Mutating a nanobody against an Hpt domain protein

Target, an Hpt domain protein from Alphaproteobacteria: MSSLQPNGDDPIDLAHLDNFTSGDKTLQSDVLKLFLDHVPAYLDQLDDTTSDQRKEQLHRLKGTARSVGAWPLAKLAEKAEQADFDEQLPLIRAMREEFARLKAFLP

Starting nanobody, numbered sequentially along its chain: EVQLVESGGGLVQAGGSLRLSCAASGSTVSDNPVGWYRQAPGKQRVVVASILTDDMIFYSNSVKGRFTISRDNAKNTVYLQMNSLKPEDTAVYYCWLEDPNREFYWGQGTQVTVSS

Every structure and effect on binding here is a computational prediction, not a measurement.

1. What happens to the interaction when the starting binder, the first template, takes serine in place of Leu52, tryptophan in place of Phe58 and tryptophan in place of Glu98? Prediction: It loosens, so the template stays. Leu52 originally rests against the target's Phe20 and Ser67, and Phe58 against its Phe20, Leu27 and Val31, while Glu98 makes little contact. The mutant cannot be placed reliably, so disturbed hydrophobic packing is only a guess.

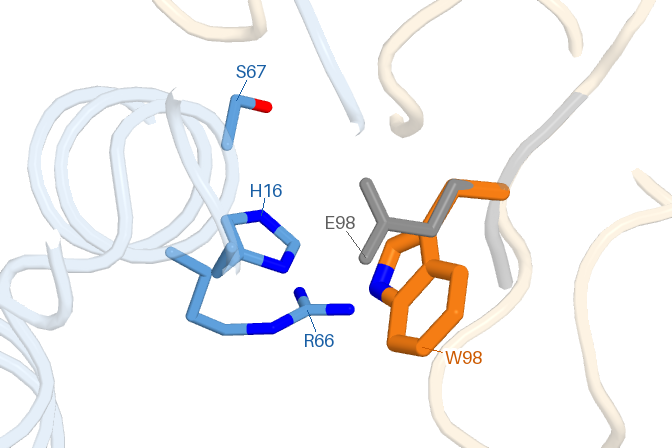
Tryptophan in place of Glu98, overlaid on the template's pose near target His16, Arg66 and Ser67, with the old side chain gray, the new orange and the target blue. The close-ups each come from a single predicted structure, whose polar contacts are dashed; a bond that most other predictions lack is treated as absent in the text.

2. Do methionine in place of Leu52 and tyrosine in place of Trp96 leave binding intact? Prediction: Yes, they improve it, and this mutant becomes the template. Position 52 trades target Phe20 for Val31 while keeping Ser67, perhaps because flexible methionine reaches farther. Tyr96 only grazes target Phe20, where tryptophan packed, and binder Thr53 gains a hydrogen bond to target Tyr42.

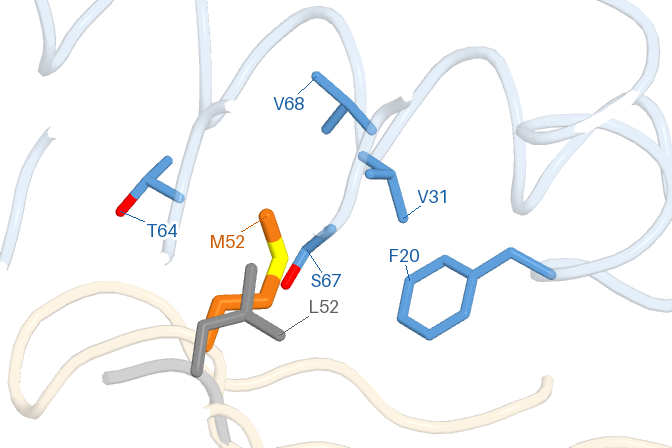
Methionine in place of Leu52, among target Phe20, Val31, Thr64, Ser67 and Val68.

3. Could glutamate in place of Asp31 and leucine in place of Tyr59 give the binder a tighter hold? Prediction: No, a far looser one, and the template stands. Asp31 lies against target His59, and Tyr59 just brushes target Leu27. The mutant has no dependable pose, and these modest contacts do not explain the loss.

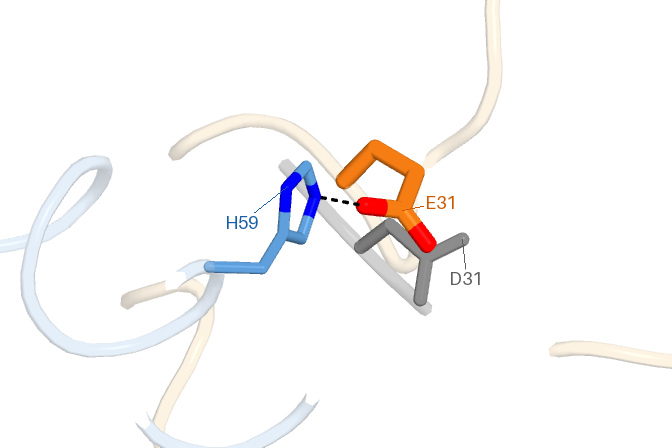
Glutamate in place of Asp31, beside target His59.

4. What do isoleucine in place of Met52 and tyrosine in place of Phe58 do to the interaction? Prediction: They loosen it greatly and are dropped. Both template residues touch target Val31, with Phe58 also meeting its Phe20 and Leu27. A branched chain or an added hydroxyl may fit this nonpolar patch poorly, though the mutant's placement is too uncertain to tell.

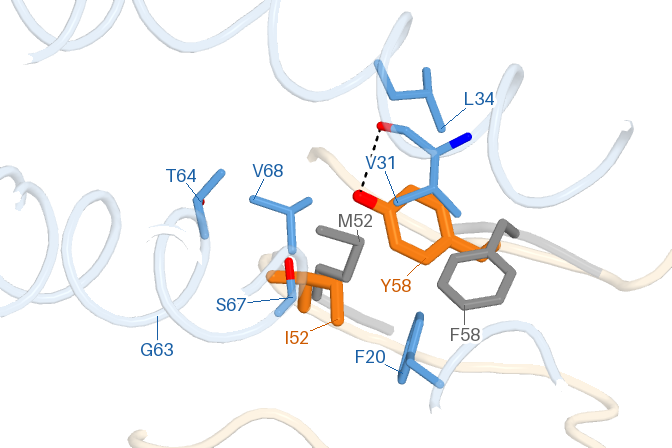
Isoleucine in place of Met52 and tyrosine in place of Phe58, near target Phe20, Val31 and Ser67.

5. Does binding survive valine in place of both Thr53 and Pro100? Prediction: Yes, essentially untouched, and the template is retained. Lacking a hydroxyl, Val53 gives up the hydrogen bond to target Tyr42 and sits against target Gly63. Position 100 still skims target Arg66. New packing of binder Pro33 and Asp54 against target Ser67 and Tyr42, respectively, may compensate.

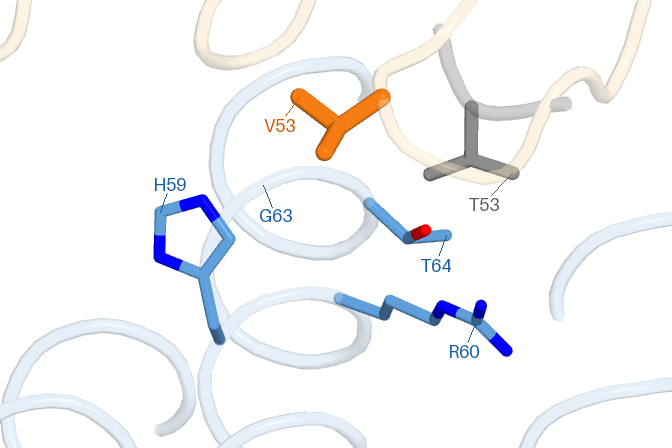
Valine in place of Thr53, with the template overlaid on the new pose, near target Arg60, Gly63 and Thr64.

6. Could leucine in place of Pro33, glutamate in place of Asp55 and lysine in place of Glu98 tighten the hold? Prediction: No, it is much looser, and none is kept. In the template these positions meet the target's Gly63, His38 and Arg66, respectively, the latter two through backbone hydrogen bonds. Lysine might repel that arginine, but no trustworthy pose emerges to show it.

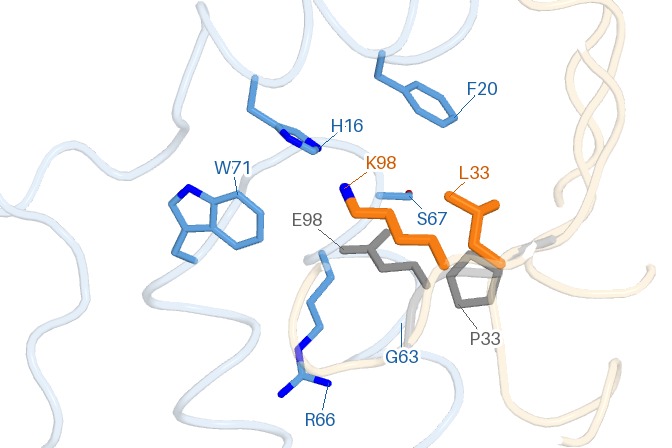
Lysine in place of Glu98 and leucine in place of Pro33, near target His16, Gly63 and Arg66.

7. What does valine in place of Phe58 do to the interaction? Prediction: It tightens it, making a new template. Valine keeps the hydrophobic contact with target Leu27 and Val31 but no longer reaches its Phe20. The backbones of binder Ser30 and Asp31 gain hydrogen bonds to target His59 and Arg66, respectively, and binder Pro33 settles against that arginine, while binder Thr53 loses its bond to target Tyr42. The smaller side chain may let the CDR1 loop, which carries these new contacts, seat more closely.

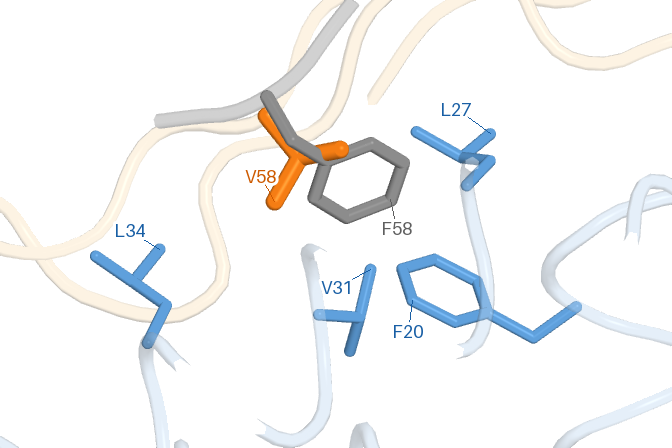
Valine in place of Phe58, facing target Phe20, Leu27, Val31 and Leu34.

8. Do glutamate in place of Asp31, glutamine in place of Thr53 and asparagine in place of Arg102 leave binding intact? Prediction: No, they impair it and are set aside. The longer Glu31 still touches target His59 but loses aspartate's hydrogen bonds to it and to target Arg66. Asn102 hardly reaches target Trp71, where arginine packed. Closer contact between Gln53 and target Arg60 apparently cannot compensate.

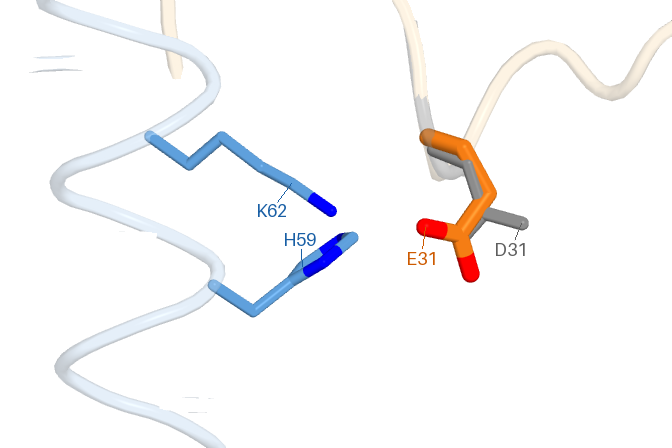
Glutamate in place of Asp31, near target His59 and Lys62.

9. Could glutamine in place of Pro33, phenylalanine in place of Met56 and tyrosine in place of Arg102 strengthen the hold? Prediction: No, it weakens sharply, so the template stays. Met56 nestles among the target's Leu34, Phe35, His38, Tyr42 and Thr64, where a rigid ring may not fit. Pro33 meets target Arg66 and Ser67, and Arg102 target Trp71. Without a credible pose, the cause remains open.

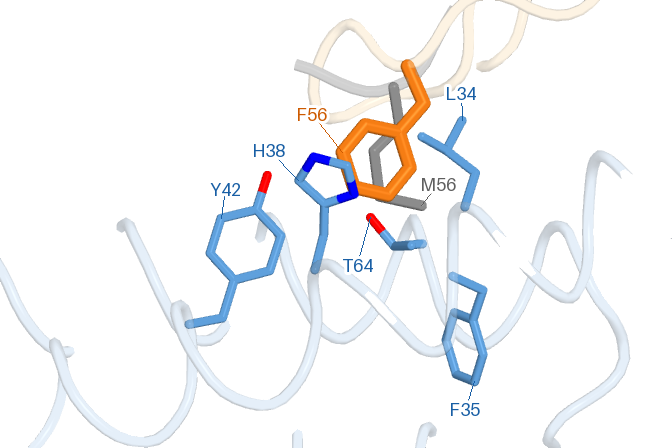
Phenylalanine in place of Met56, among target Leu34, Phe35, His38, Tyr42 and Thr64.

10. How do leucine in place of Asp31, proline in place of Ser50 and glutamate in place of Asp55 affect the interaction? Prediction: They loosen it severely and are discarded. Pro50 preserves the contact with target Phe20, and Glu55 the hydrogen bond to target Tyr42. Leu31 leans on target His59 and Arg60, but binder residues 30 to 32 lose their hydrogen bonds to target His59 and Arg66, a plausible source of the damage.

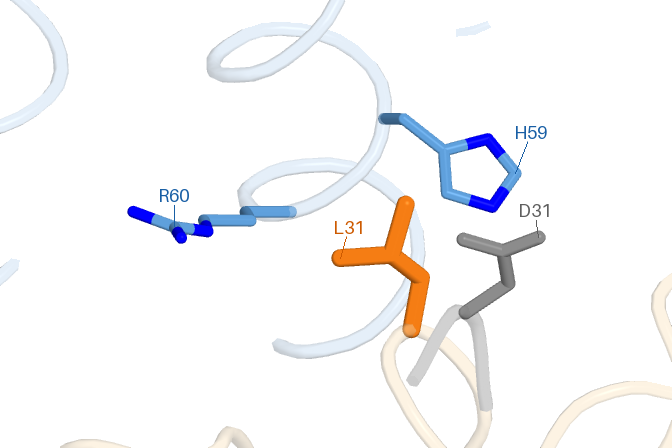
Leucine in place of Asp31, with the template overlaid on the new pose, near target His59 and Arg60.

11. Does asparagine in place of Arg102 leave binding intact? Prediction: Yes, about the same, and the template keeps arginine. Asparagine maintains the packing against target Trp71 and adds a hydrogen bond to target Arg66, while binder Pro33 leaves target Ser67. A positive charge seems unnecessary here.

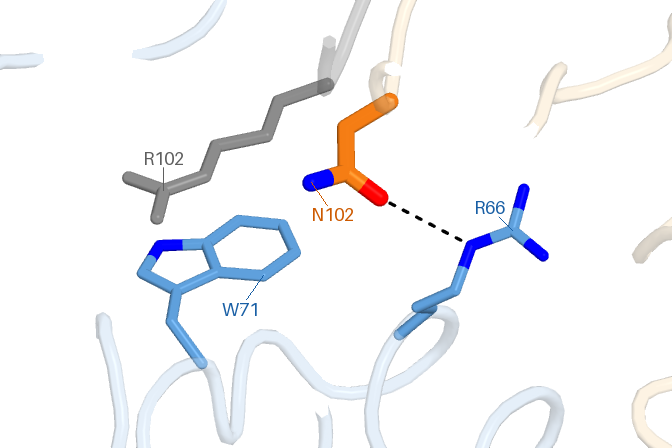
Asparagine in place of Arg102, beside target Arg66 and Trp71.

12. Could threonine in place of both Ser30 and Asp55, with alanine in place of Pro100, give a tighter hold? Prediction: No, a looser one, leaving the template unchanged. Thr55 hydrogen-bonds to target His38 as well as Tyr42, but Thr30 loses the backbone bond to target His59, and position 100 stays marginal. Binder Met56 also withdraws from target His38, Tyr42 and Thr64, which may outweigh the gains.

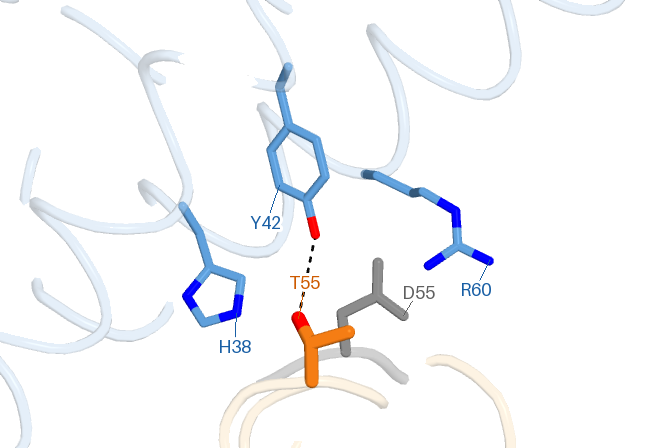
Threonine in place of Asp55, near target His38, Tyr42 and Arg60.

13. What does glutamine in place of Thr53 do to the interaction on its own? Prediction: It loosens it and is not kept. Glutamine packs against target Tyr42, which threonine only brushes, but the binder's Ser30 and Asp31 lose their backbone bonds to target His59 and Arg66. Binder Arg71 also nears target Arg60, suggesting charge repulsion.

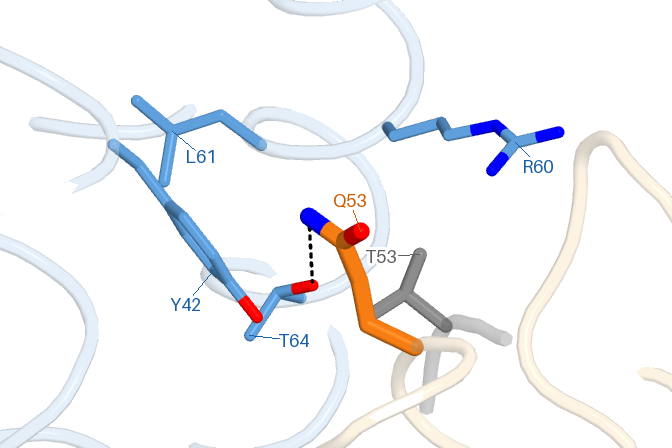
Glutamine in place of Thr53, near target Tyr42, Arg60, Leu61 and Thr64.

14. Is binding preserved with leucine in place of Asp55? Prediction: No, it is badly impaired, and aspartate stays. Leucine touches target His38 and Tyr42 but cannot supply aspartate's hydrogen bond to the tyrosine. Although binder Asp54 gains a salt bridge to target Arg60, CDR1 loses hydrogen bonds to target His59 and Arg66, as though the binder has shifted.

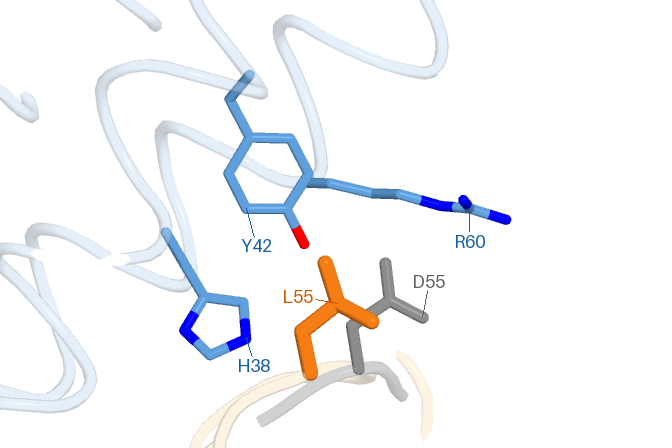
Leucine in place of Asp55, near target His38, Tyr42 and Arg60.

15. Could phenylalanine in place of Asp55 tighten the hold? Prediction: No, it slackens, and the template stands. The ring merely skims target His38 and Tyr42, offering little in return for the lost hydrogen bond. The backbone bonds from binder Ser30 and Asp31 disappear again.

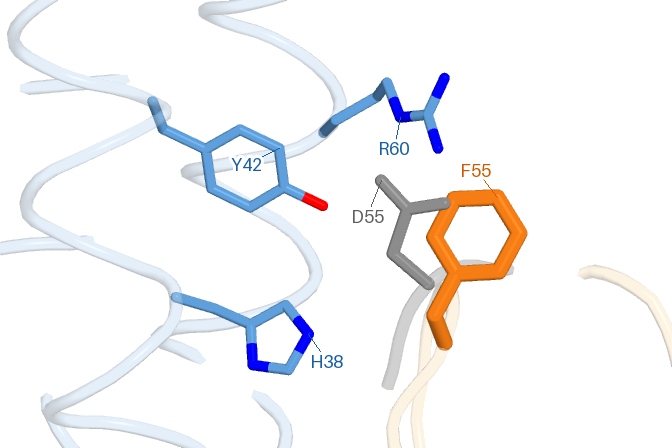
Phenylalanine in place of Asp55, near target His38, Tyr42 and Arg60.

16. What do glycine in place of Asn32 and valine in place of Pro33 do to the interaction? Prediction: They loosen it, and neither is kept. Glycine forfeits asparagine's hydrogen bond to target Arg66, and position 33 moves from target Arg66 and Ser67 to its Phe20. Binder Ser30 and Asp31 also lose contacts, perhaps because adding glycine and removing proline makes the loop floppier.

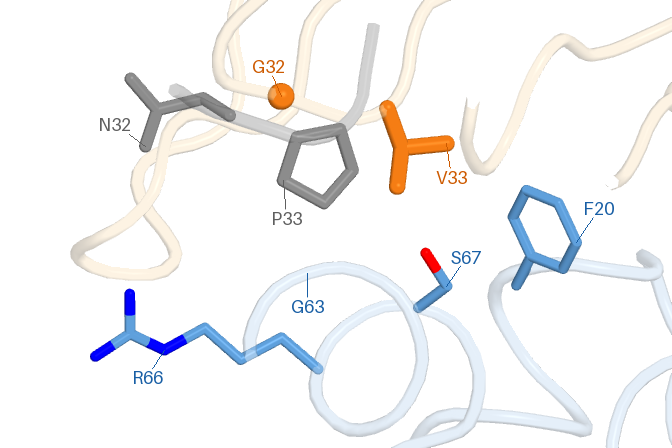
Glycine in place of Asn32 and valine in place of Pro33, near target Phe20, Arg66 and Ser67.

17. Does arginine in place of Asp55 leave binding intact? Prediction: No, it impairs it greatly and is dropped. Arginine lies against target His38 without the hydrogen bond to its Tyr42. As with leucine, binder Asp54 pairs with target Arg60 while CDR1 loses backbone bonds, so charge reversal is probably not the whole explanation.

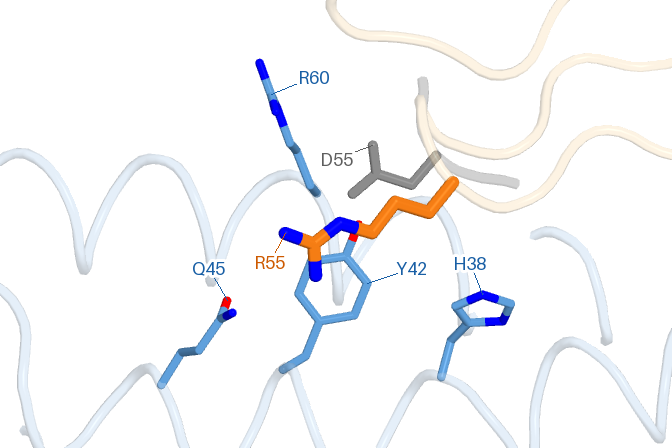
Arginine in place of Asp55, near target His38, Tyr42, Gln45 and Arg60.

18. Could leucine in place of Met52, restoring the starting residue, give a tighter hold? Prediction: No, a looser hold, so methionine stays. Leucine keeps target Ser67 but returns from its Val31 to Phe20, and CDR1 loses contacts with target His59 and Arg66. This suggests that reaching Val31 helps seat the binder.

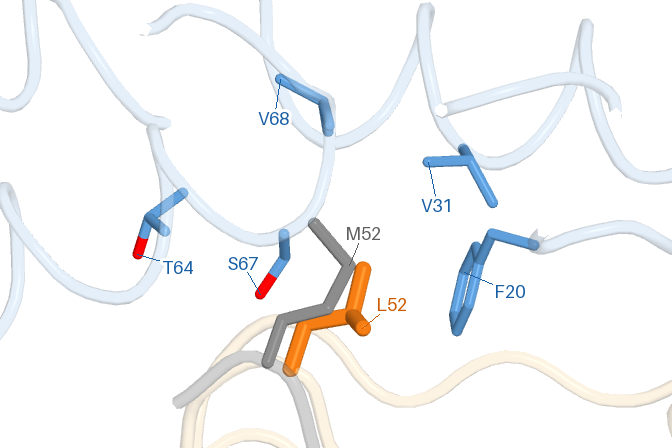
Leucine in place of Met52, among target Phe20, Val31, Thr64, Ser67 and Val68.

19. What do tryptophan in place of Met52, isoleucine in place of Met56 and aspartate in place of Pro100 do to the interaction? Prediction: They tighten it and are carried forward. The broad Trp52 ring adds target Thr64 and Val68 to methionine's contacts, while Ile56 retains only target Leu34 and His38. Asp100 forms a salt bridge with target Arg66, which proline scarcely reaches. Binder Asp54 gains a hydrogen bond to target Tyr42, although CDR1 loses some contacts, including Ser30's bond to target His59. No single mutation can be credited.

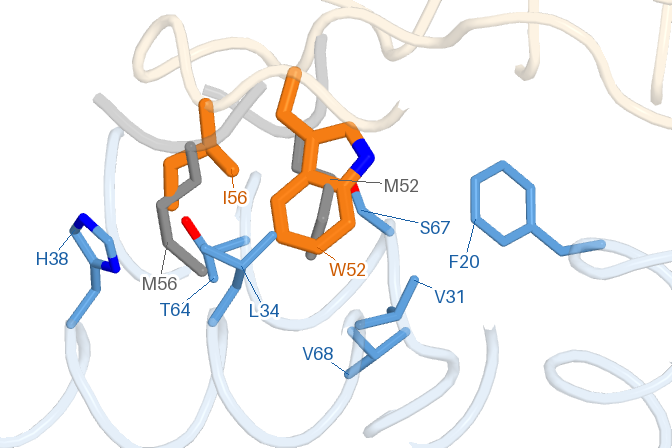
Tryptophan in place of Met52 and isoleucine in place of Met56, near target Val31, Leu34, His38, Thr64 and Val68.

The best design carries Trp52, Ile56, Val58, Tyr96 and Asp100. It is predicted to bind far better than the starting nanobody, with moderate confidence in the modelled interface.

Its sequence: EVQLVESGGGLVQAGGSLRLSCAASGSTVSDNPVGWYRQAPGKQRVVVASIWTDDIIVYSNSVKGRFTISRDNAKNTVYLQMNSLKPEDTAVYYCYLEDDNREFYWGQGTQVTVSS

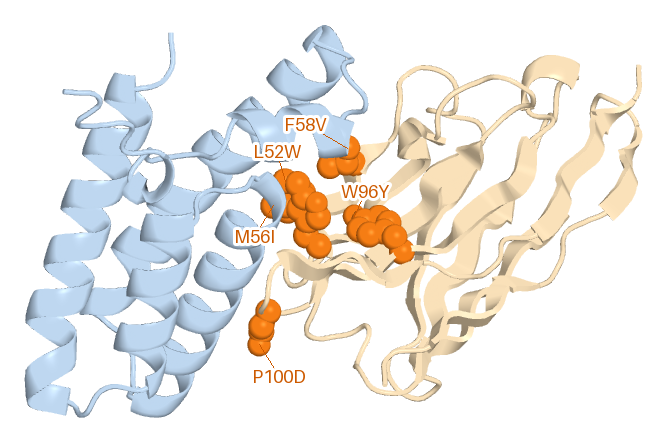
The final complex, with the target pale blue, the binder pale orange and side chains that differ from the start as orange spheres.

What does this target want from a binder? The predictions favor hydrophobic CDR2 side chains of particular sizes: a large one at 52 covering the target's Val31, Thr64, Ser67 and Val68, an aliphatic one at 56 against its Leu34 and His38, and a small one at 58 beside its Val31. The binder's Tyr37, Val46, Val47 and Ser50 support these by engaging target residues 20 to 22.

Around that core, the predictions favor polar partners. Target Arg66 takes hydrogen bonds from binder Asn32 and the backbones of Asp31, Glu98 and Asp99, plus a salt bridge from Asp100. Binder Asp54 bonds to target Tyr42 and Thr64, and either arginine or asparagine at 102 can cover target Trp71.

The predictions disfavor leucine at 52, glutamine at 53, and hydrophobic or positive replacements for binder Asp55, even though that aspartate is not among the final design's main contacts. Every mutant altering binder residues 31 to 33 also fares worse, though none of those mutations is tested alone. Above all, a new local contact tends not to improve predicted binding when it costs CDR1 its hydrogen bonds to target Arg66.